The site considered here on the AP complex subunit sigma poses a problem of mixed chemistry. Aromatic and aliphatic side chains lie among carboxylates, an arginine and the exposed backbone of a loop, so a binder must cover nonpolar surface while supplying partners for the polar groups it takes out of water.

The eukaryotic target has the sequence: MIRCFLVINNFGKPRLIKFYERLSNEERQKAIEDAYRLVSKRLDDLCNFVEDDNLFGGDSQLIYRHFATLYFIVICDKAESELGILDLIQVYVETLDKSFENVCELDIIFNQQKAGLILDQMITGGLVLETNSQEIVTKYKELERSMKQQEKESSNKNAGGTTGSYNKSPRAF

The starting binder is a nanobody with the sequence: QVQLQESGGGLVQAGGSLRLSCAASGSDVSKNTVTWYRQAPGKQREWVADMAKGGFTIYASSVEGRFTLSRDNAKNTVYLQMNSLKPEDTAVYYCNLDKSLKLYWGQGTQVTVSS

A model of the two together, with the target as the first chain:
Amino acid sequence: MIRCFLVINNFGKPRLIKFYERLSNEERQKAIEDAYRLVSKRLDDLCNFVEDDNLFGGDSQLIYRHFATLYFIVICDKAESELGILDLIQVYVETLDKSFENVCELDIIFNQQKAGLILDQMITGGLVLETNSQEIVTKYKELERSMKQQEKESSNKNAGGTTGSYNKSPRAF
Amino acid sequence: QVQLQESGGGLVQAGGSLRLSCAASGSDVSKNTVTWYRQAPGKQREWVADMAKGGFTIYASSVEGRFTLSRDNAKNTVYLQMNSLKPEDTAVYYCNLDKSLKLYWGQGTQVTVSS
Repeated sequence: MIRCFLVINNFGKPRLIKFYERLSNEERQKAIEDAYRLVSKRLDDLCNFVEDDNLFGGDSQLIYRHFATLYFIVICDKAESELGILDLIQVYVETLDKSFENVCELDIIFNQQKAGLILDQMITGGLVLETNSQEIVTKYKELERSMKQQEKESSNKNAGGTTGSYNKSPRAF
Repeated sequence: QVQLQESGGGLVQAGGSLRLSCAASGSDVSKNTVTWYRQAPGKQREWVADMAKGGFTIYASSVEGRFTLSRDNAKNTVYLQMNSLKPEDTAVYYCNLDKSLKLYWGQGTQVTVSS
């Protein structure tokens, strides 16, 4: 069982958070902080696997990959295959890249719903449902089209950020 | 294959201006996020500004209002116009291109601002 999927930047800022079990806000925050602490001090790569007795109250493993400025982190029970989870992370990154065309951290920051819905086509209730990136893209596009039909029955806002100076940096924030 | 070349650094007096260039090959600057970082001696690398794929710009608070990004797609180049320079802006400036969550770095260009 996958317990959560986290995307966290080099500064510890969460970009995507999916929990597949009920947690209090305090438990969610602790899991995010612990995951970042465990991955951020490690050298690029040889071992992308960490066991910690205190993750989710114990009996968990953490599997991750570091892509550019982002850590893609899965916390799961020990029944999940480490190689299977590494492959799952790779498939998610490839699917994001197909969907966003040269994906970068800013795409995820400004399109968190899309990034989350793409992940939902792969994992439901902590179970892996799909690992073919083309099928995931197809399922997401069908969902997106359906959502756009529902939204045109509702009010829509002009949301056109053309140029912006932000007081807070997306990379530091 | 993706390669970045920074240029335009140099020595300038406080209050002066410089324009840095980041010329790319092997990928289009219009299709990727291009970012400027800087690193002063003995300090960690610091984010300066983003040129997003859609062309909108984001600046660190320390440079907002003084630095301006622009892009020339025909030359495949991103520019950083630096005005009202301060001694605190002294650093090696690096451009960076993010393509499909892989980072490509230039070699850096030295900017020195004397008081």

All structures and effects on binding described here are computed, and none has been measured. Residues are numbered sequentially along each chain, not by an antibody convention. Every change is made in the binder, on the best design so far, called the parent sequence.

The first design changes serine 100 to histidine and leucine 101 to methionine, both in CDR3, and predicted affinity rises. His100 keeps the hydrogen bond to target Asp97 and now rests against Asp97 and Asn102, while binder Asn32 gains a hydrogen bond to Asn102. Like the leucine, Met101 contacts target Phe67, Phe72, Val103 and Cys104, but it also reaches Leu70 and Val93. A longer, flexible side chain plausibly fills this nonpolar pocket better, offsetting the loss of main-chain hydrogen bonds to Val103, although neither change is tested alone. Both enter the parent sequence.

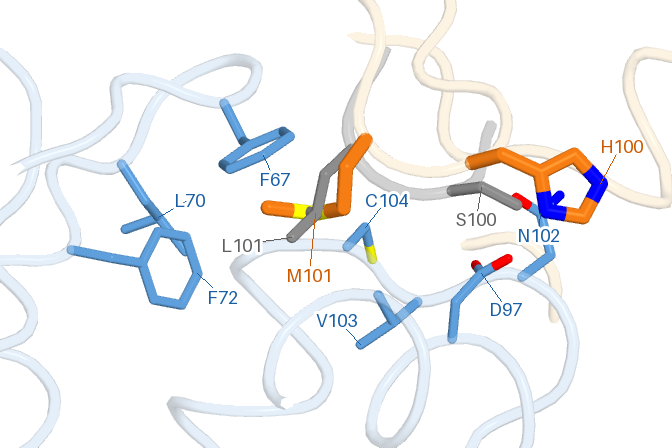
Serine 100 to histidine and leucine 101 to methionine, with old side chains in gray, new ones in orange, and target residues including Phe67, Leu70, Asp97 and Asn102 in blue. The close-ups each come from a single predicted structure, whose polar contacts are dashed; the description keeps to bonds found in a majority of the models.

Changing aspartate 50 to serine and phenylalanine 56 to leucine in CDR2 leaves predicted affinity about the same. Leu56 preserves the contact with target Phe110, but Ser50 gives up the salt bridge to target Arg171 and most of the contact with Leu106. The ion pair therefore seems dispensable, perhaps because it barely repays the cost of desolvating its charges. The parent sequence is retained.

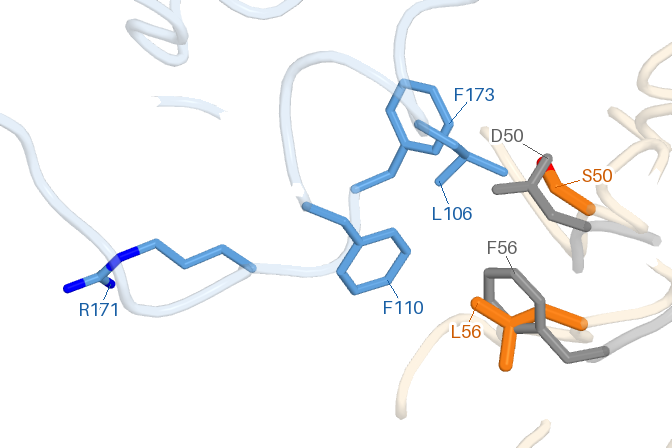
Aspartate 50 to serine and phenylalanine 56 to leucine, beside target Leu106, Phe110, Arg171 and Phe173.

Lysine 31 to valine in CDR1, together with histidine 100 back to serine, is computed to be unfavorable. Residue 31 bonds to target Asn102 through its backbone, which valine does too. Ser100 hydrogen-bonds to target Asp97 and Asn102 without the ring's packing; binder Asn32 also loses its bond to Asn102, and Met101 its contact with target Phe72. These losses suggest that histidine helps seat its neighbors.

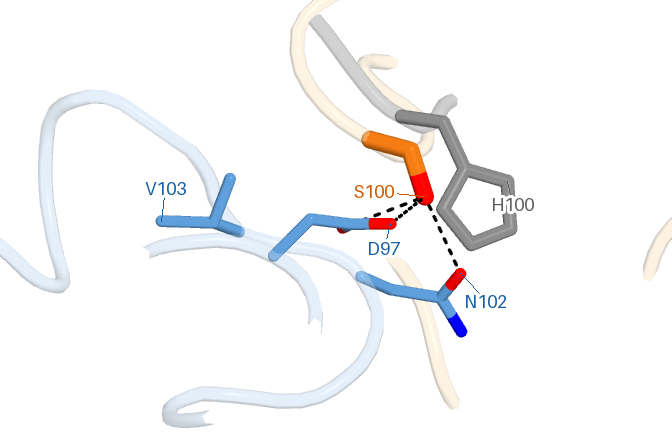
Histidine 100 to serine, with target Asp97, Asn102 and Val103.

The next design takes phenylalanine 56 to serine and aspartate 98 to serine, with no appreciable computed effect. Ser56 no longer reaches target Phe110, and Ser98 in CDR3 only grazes target Cys104, against which the aspartate rests. Neither original contact appears essential, and neither change is kept.

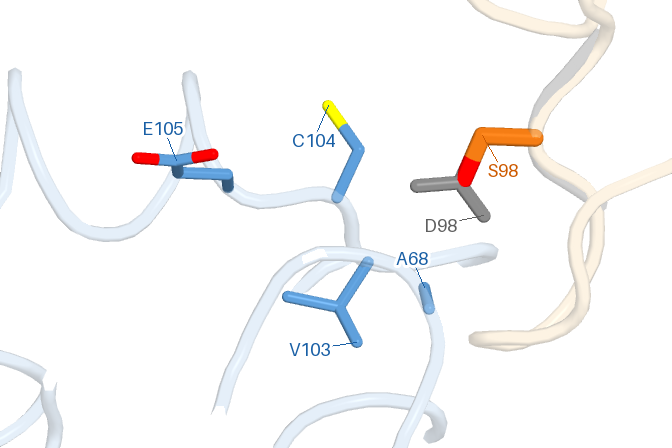
Aspartate 98 to serine, near target Ala68, Val103, Cys104 and Glu105.

With isoleucine 58 to threonine and methionine 101 to alanine, predicted affinity falls sharply. The binder cannot be placed reliably, so only the old contacts are informative. Ile58 in CDR2 covers target Leu106, Phe110 and Pro170, and Met101 occupies the pocket. Removing nonpolar bulk from both patches is a likely cause, though the share of each is unknown.

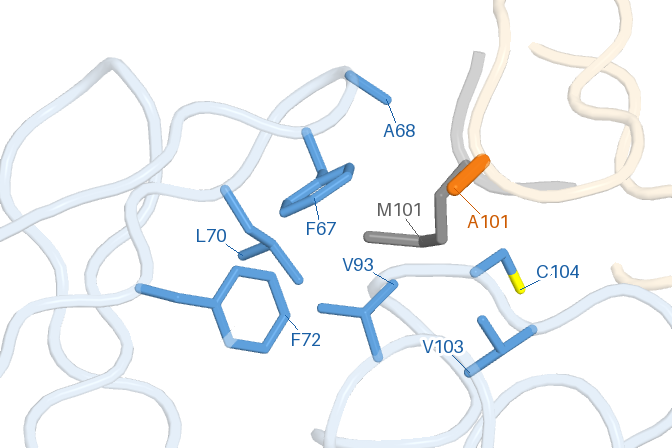
Methionine 101 to alanine, among target residues including Phe67, Leu70, Phe72 and Val93.

Pairing phenylalanine 56 to leucine with leucine 103 to tyrosine is computed to be strongly unfavorable, and again no dependable complex emerges. Since Leu56 is tolerated in an earlier design, suspicion falls on position 103 in CDR3. There leucine lies against target Ala68 and Thr69, a loop that may leave too little room for a rigid phenol ring.

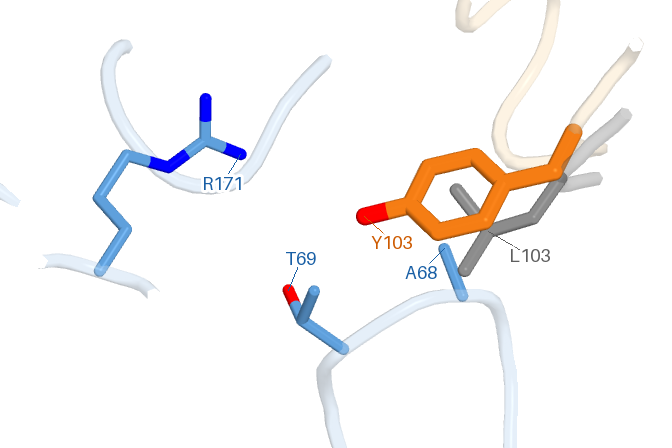
Leucine 103 to tyrosine, with target Ala68, Thr69 and Arg171.

Predicted affinity holds steady when CDR2 carries phenylalanine 56 to glycine and tyrosine 59 to leucine. Glycine abandons target Phe110, and Leu59 loses the tyrosine's marginal contact with target Ser169. Even complete removal of the side chain at 56 thus appears tolerable, but the parent sequence stays as it is.

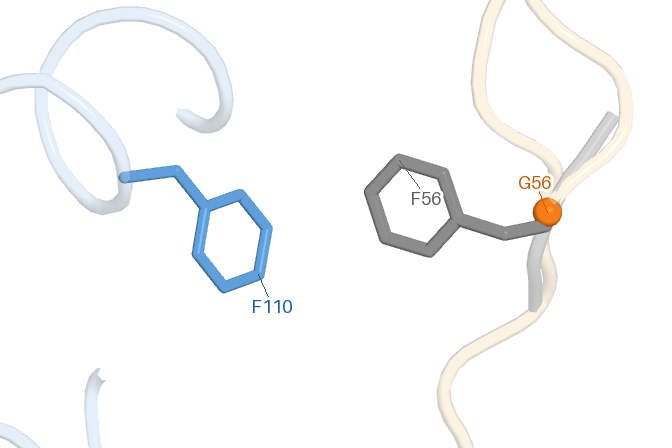
Phenylalanine 56 to glycine, opposite target Phe110.

Aspartate 50 to valine with methionine 101 to lysine produces a large fall in predicted affinity. The bound arrangement is uncertain, but valine cannot form the salt bridge to target Arg171, and lysine would bring a charge to the pocket around target Phe67 and Val93. Because the Ser50 design does without that bridge, burial of the charge is the likelier problem, although branched valine may contribute.

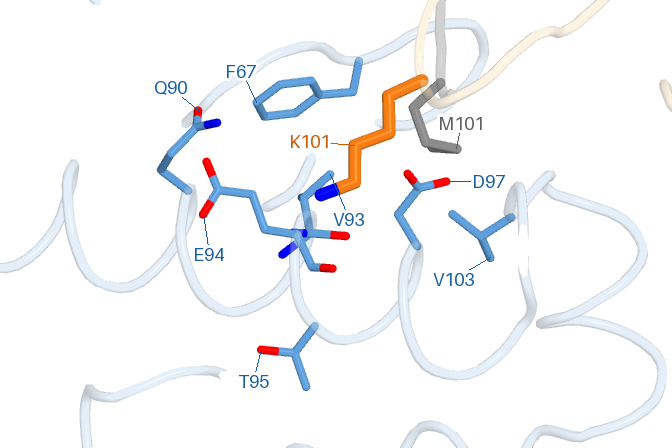
Methionine 101 to lysine, laid onto the pose of the parent sequence, near target Phe67, Val93, Asp97 and Val103.

A design combining aspartate 98 to asparagine and leucine 103 to isoleucine is computed to be unfavorable. Asn98 gains a hydrogen bond to the backbone of target Val103, whereas Ile103 keeps target Ala68 but loses Thr69. Binder Met101 also parts from target Cys104, and binder Lys53 from the backbone of target Phe100 and Glu101. The new bond apparently cannot compensate for a looser fit.

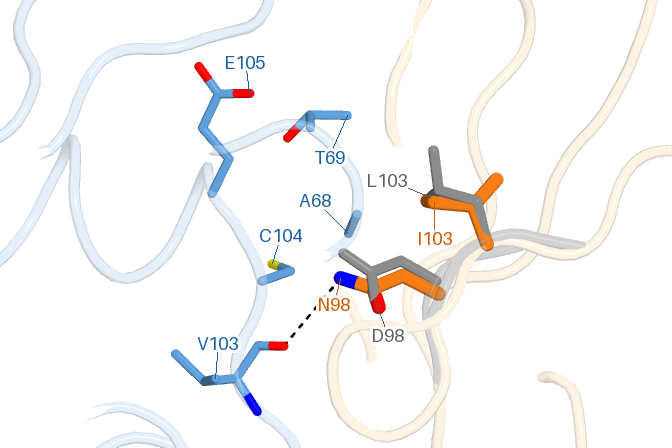
Aspartate 98 to asparagine and leucine 103 to isoleucine, with target Ala68, Thr69, Val103 and Cys104.

On changing lysine 99 to glutamine and histidine 100 to threonine, predicted affinity falls steeply. Residue 99 in CDR3 only skims target Asn102 in either form. Thr100 hydrogen-bonds to target Asp97 and Asn102 but no longer packs against the latter. As with serine, binder Asn32 loses its bond to Asn102 and Met101 leaves target Phe72; here binder Thr33 also leaves target Cys104. New hydrogen bonds elsewhere, including one from framework Tyr37 to target Arg171, seem a poor substitute for the imidazole.

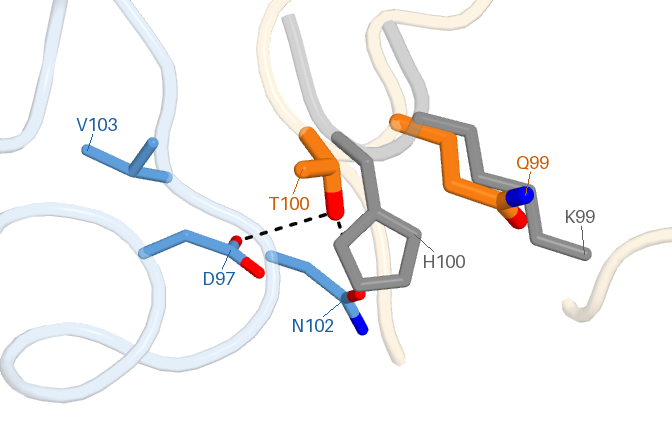
Lysine 99 to glutamine and histidine 100 to threonine, facing target Asp97, Asn102 and Val103.

Aspartate 50 to valine, this time with histidine 100 to tyrosine, is computed to be highly unfavorable. No trustworthy binding geometry results. Tyrosine may be too large for the space histidine occupies by target Asp97 and Asn102, but both designs containing Val50 fare badly, so valine beside target Leu106 and Arg171 could also be responsible.

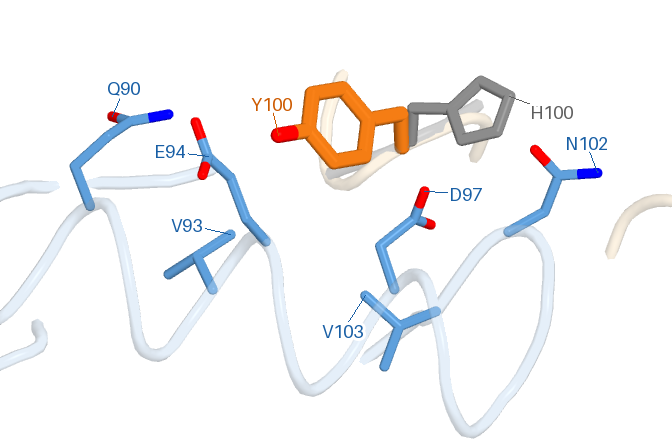
Histidine 100 to tyrosine, surrounded by target residues including Val93, Glu94, Asp97 and Asn102.

Predicted affinity falls with aspartate 50 to alanine and leucine 103 to methionine. Met103 retains the contacts with target Ala68 and Thr69, while Ala50 loses target Arg171 and scarcely reaches Leu106. Serine at 50 incurs similar losses without penalty, so the contacts do not readily explain this result.

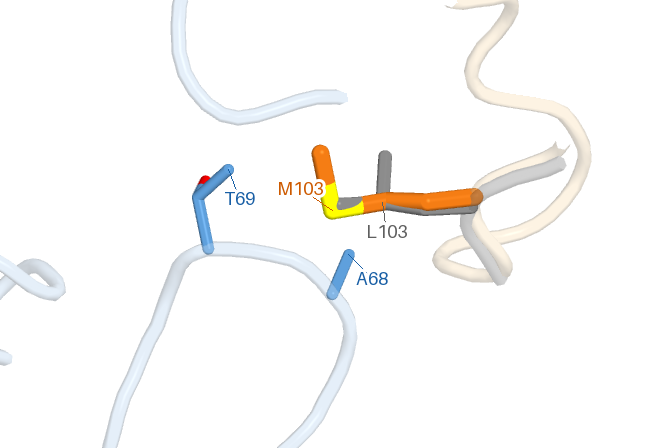
Leucine 103 to methionine, beside target Ala68 and Thr69.

The combination of lysine 99 to glutamate and histidine 100 to serine is computed to be very unfavorable. Ser100 again comes with the loss of the Asn32 bond to target Asn102 and of Met101 packing against target Phe72, and Glu99 makes no lasting contact. The penalty exceeds that of the earlier reversion to serine, and both designs replacing Lys99 do very poorly. Its positive charge may therefore complement the target's nearby carboxylates at a distance.

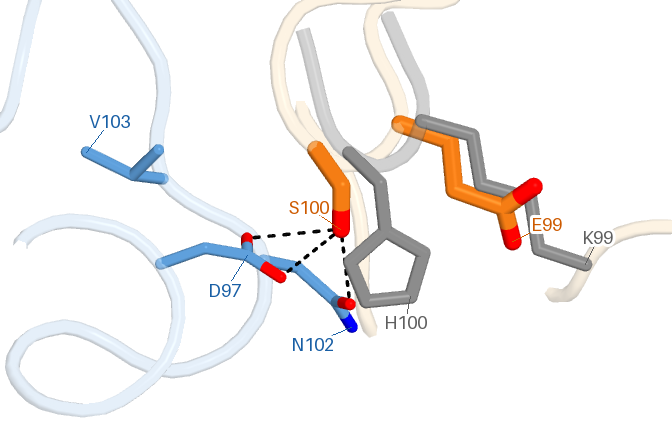
Lysine 99 to glutamate and histidine 100 to serine, with target Asp97, Asn102 and Val103.

Threonine 33 to serine in CDR1, made with phenylalanine 56 to tyrosine, lowers predicted affinity. The new residues keep their respective target partners, Cys104 and Phe110, but binder Met101 loses Cys104 and Lys53 loses its bond to the backbone of target Glu101. Given the tolerance of position 56, the missing threonine methyl group may matter more.

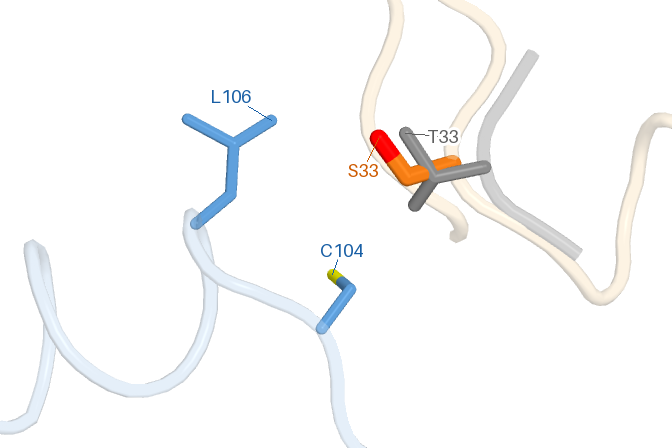
Threonine 33 to serine, next to target Cys104 and Leu106.

When CDR2 receives alanine 52 to tyrosine and tyrosine 59 to asparagine, predicted affinity rises. Alanine hardly reaches target Leu106, whereas Tyr52 lies across Cys104, Leu106 and Asp107 and hydrogen-bonds to Asp107. Residue 59 remains peripheral, though framework Trp47 gains contact with target Ser169. Tyr52 is the probable source of the gain, its ring and hydroxyl suiting this mixed surface, but it is not tested separately. Both changes join the parent sequence.

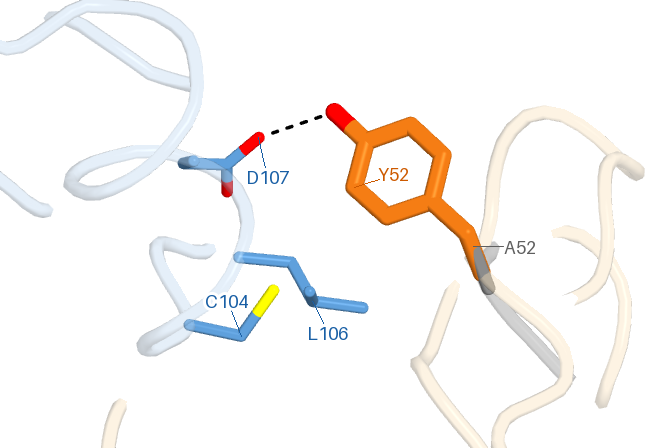
Alanine 52 to tyrosine, with target Cys104, Leu106 and Asp107.

On this parent sequence, asparagine 32 to isoleucine and methionine 101 to valine make predicted affinity fall sharply. Ile32 in CDR1 touches target Asn102 but cannot reproduce the amide's hydrogen bond, and binder Lys31 loses its backbone bond to the same residue. Val101 keeps target Phe67, Val93 and the main-chain bond to Ala68, yet loses Leu70, Phe72, Val103 and Cys104. An underfilled pocket and an unsatisfied polar group probably both contribute.

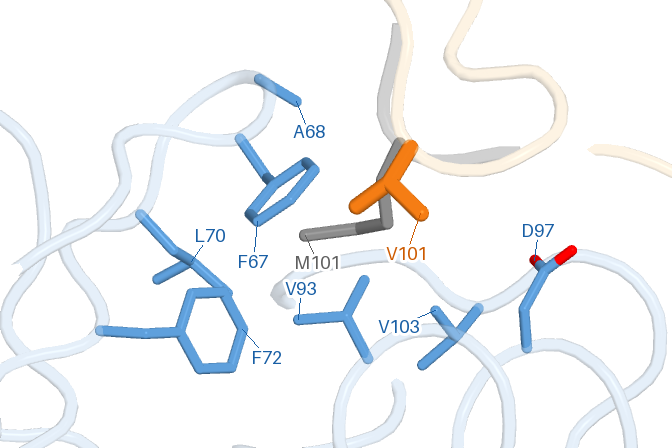
Methionine 101 to valine, among target residues including Phe67, Leu70, Phe72 and Val93.

The best design overall carries Tyr52, Asn59, His100 and Met101, with a confidently modelled interface and higher predicted affinity than the starting nanobody. Its sequence is: QVQLQESGGGLVQAGGSLRLSCAASGSDVSKNTVTWYRQAPGKQREWVADMYKGGFTINASSVEGRFTLSRDNAKNTVYLQMNSLKPEDTAVYYCNLDKHMKLYWGQGTQVTVSS

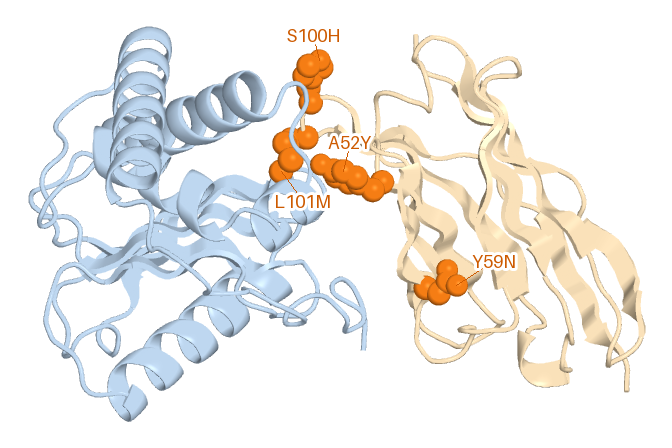
The final complex, with the target in pale blue, the binder in pale orange and side chains that differ from the start as orange spheres.

Although paired changes make single assignments tentative, the predictions favor a long, flexible, uncharged side chain at binder position 101, filling the pocket formed by target Phe67, Leu70, Phe72 and Val93. They favor histidine at 100 against target Asp97 and Asn102, and tyrosine at 52 against target Leu106 and Asp107, each offering both packing and a hydrogen bond. Around these, the preferred binder keeps Asn32 as a polar partner for target Asn102, Lys53 for the loop backbone and a salt bridge to target Asp107, Thr33, Ile58 and Leu103 for packing, and Lys99 perhaps for its charge. Positions 56 and 59 are permissive, and serine is tolerated at 50 and 98. The predictions disfavor short or charged residues at 101, small hydroxyl residues or tyrosine at 100, replacement of Leu103, and extra hydrogen bonds obtained at the expense of close packing.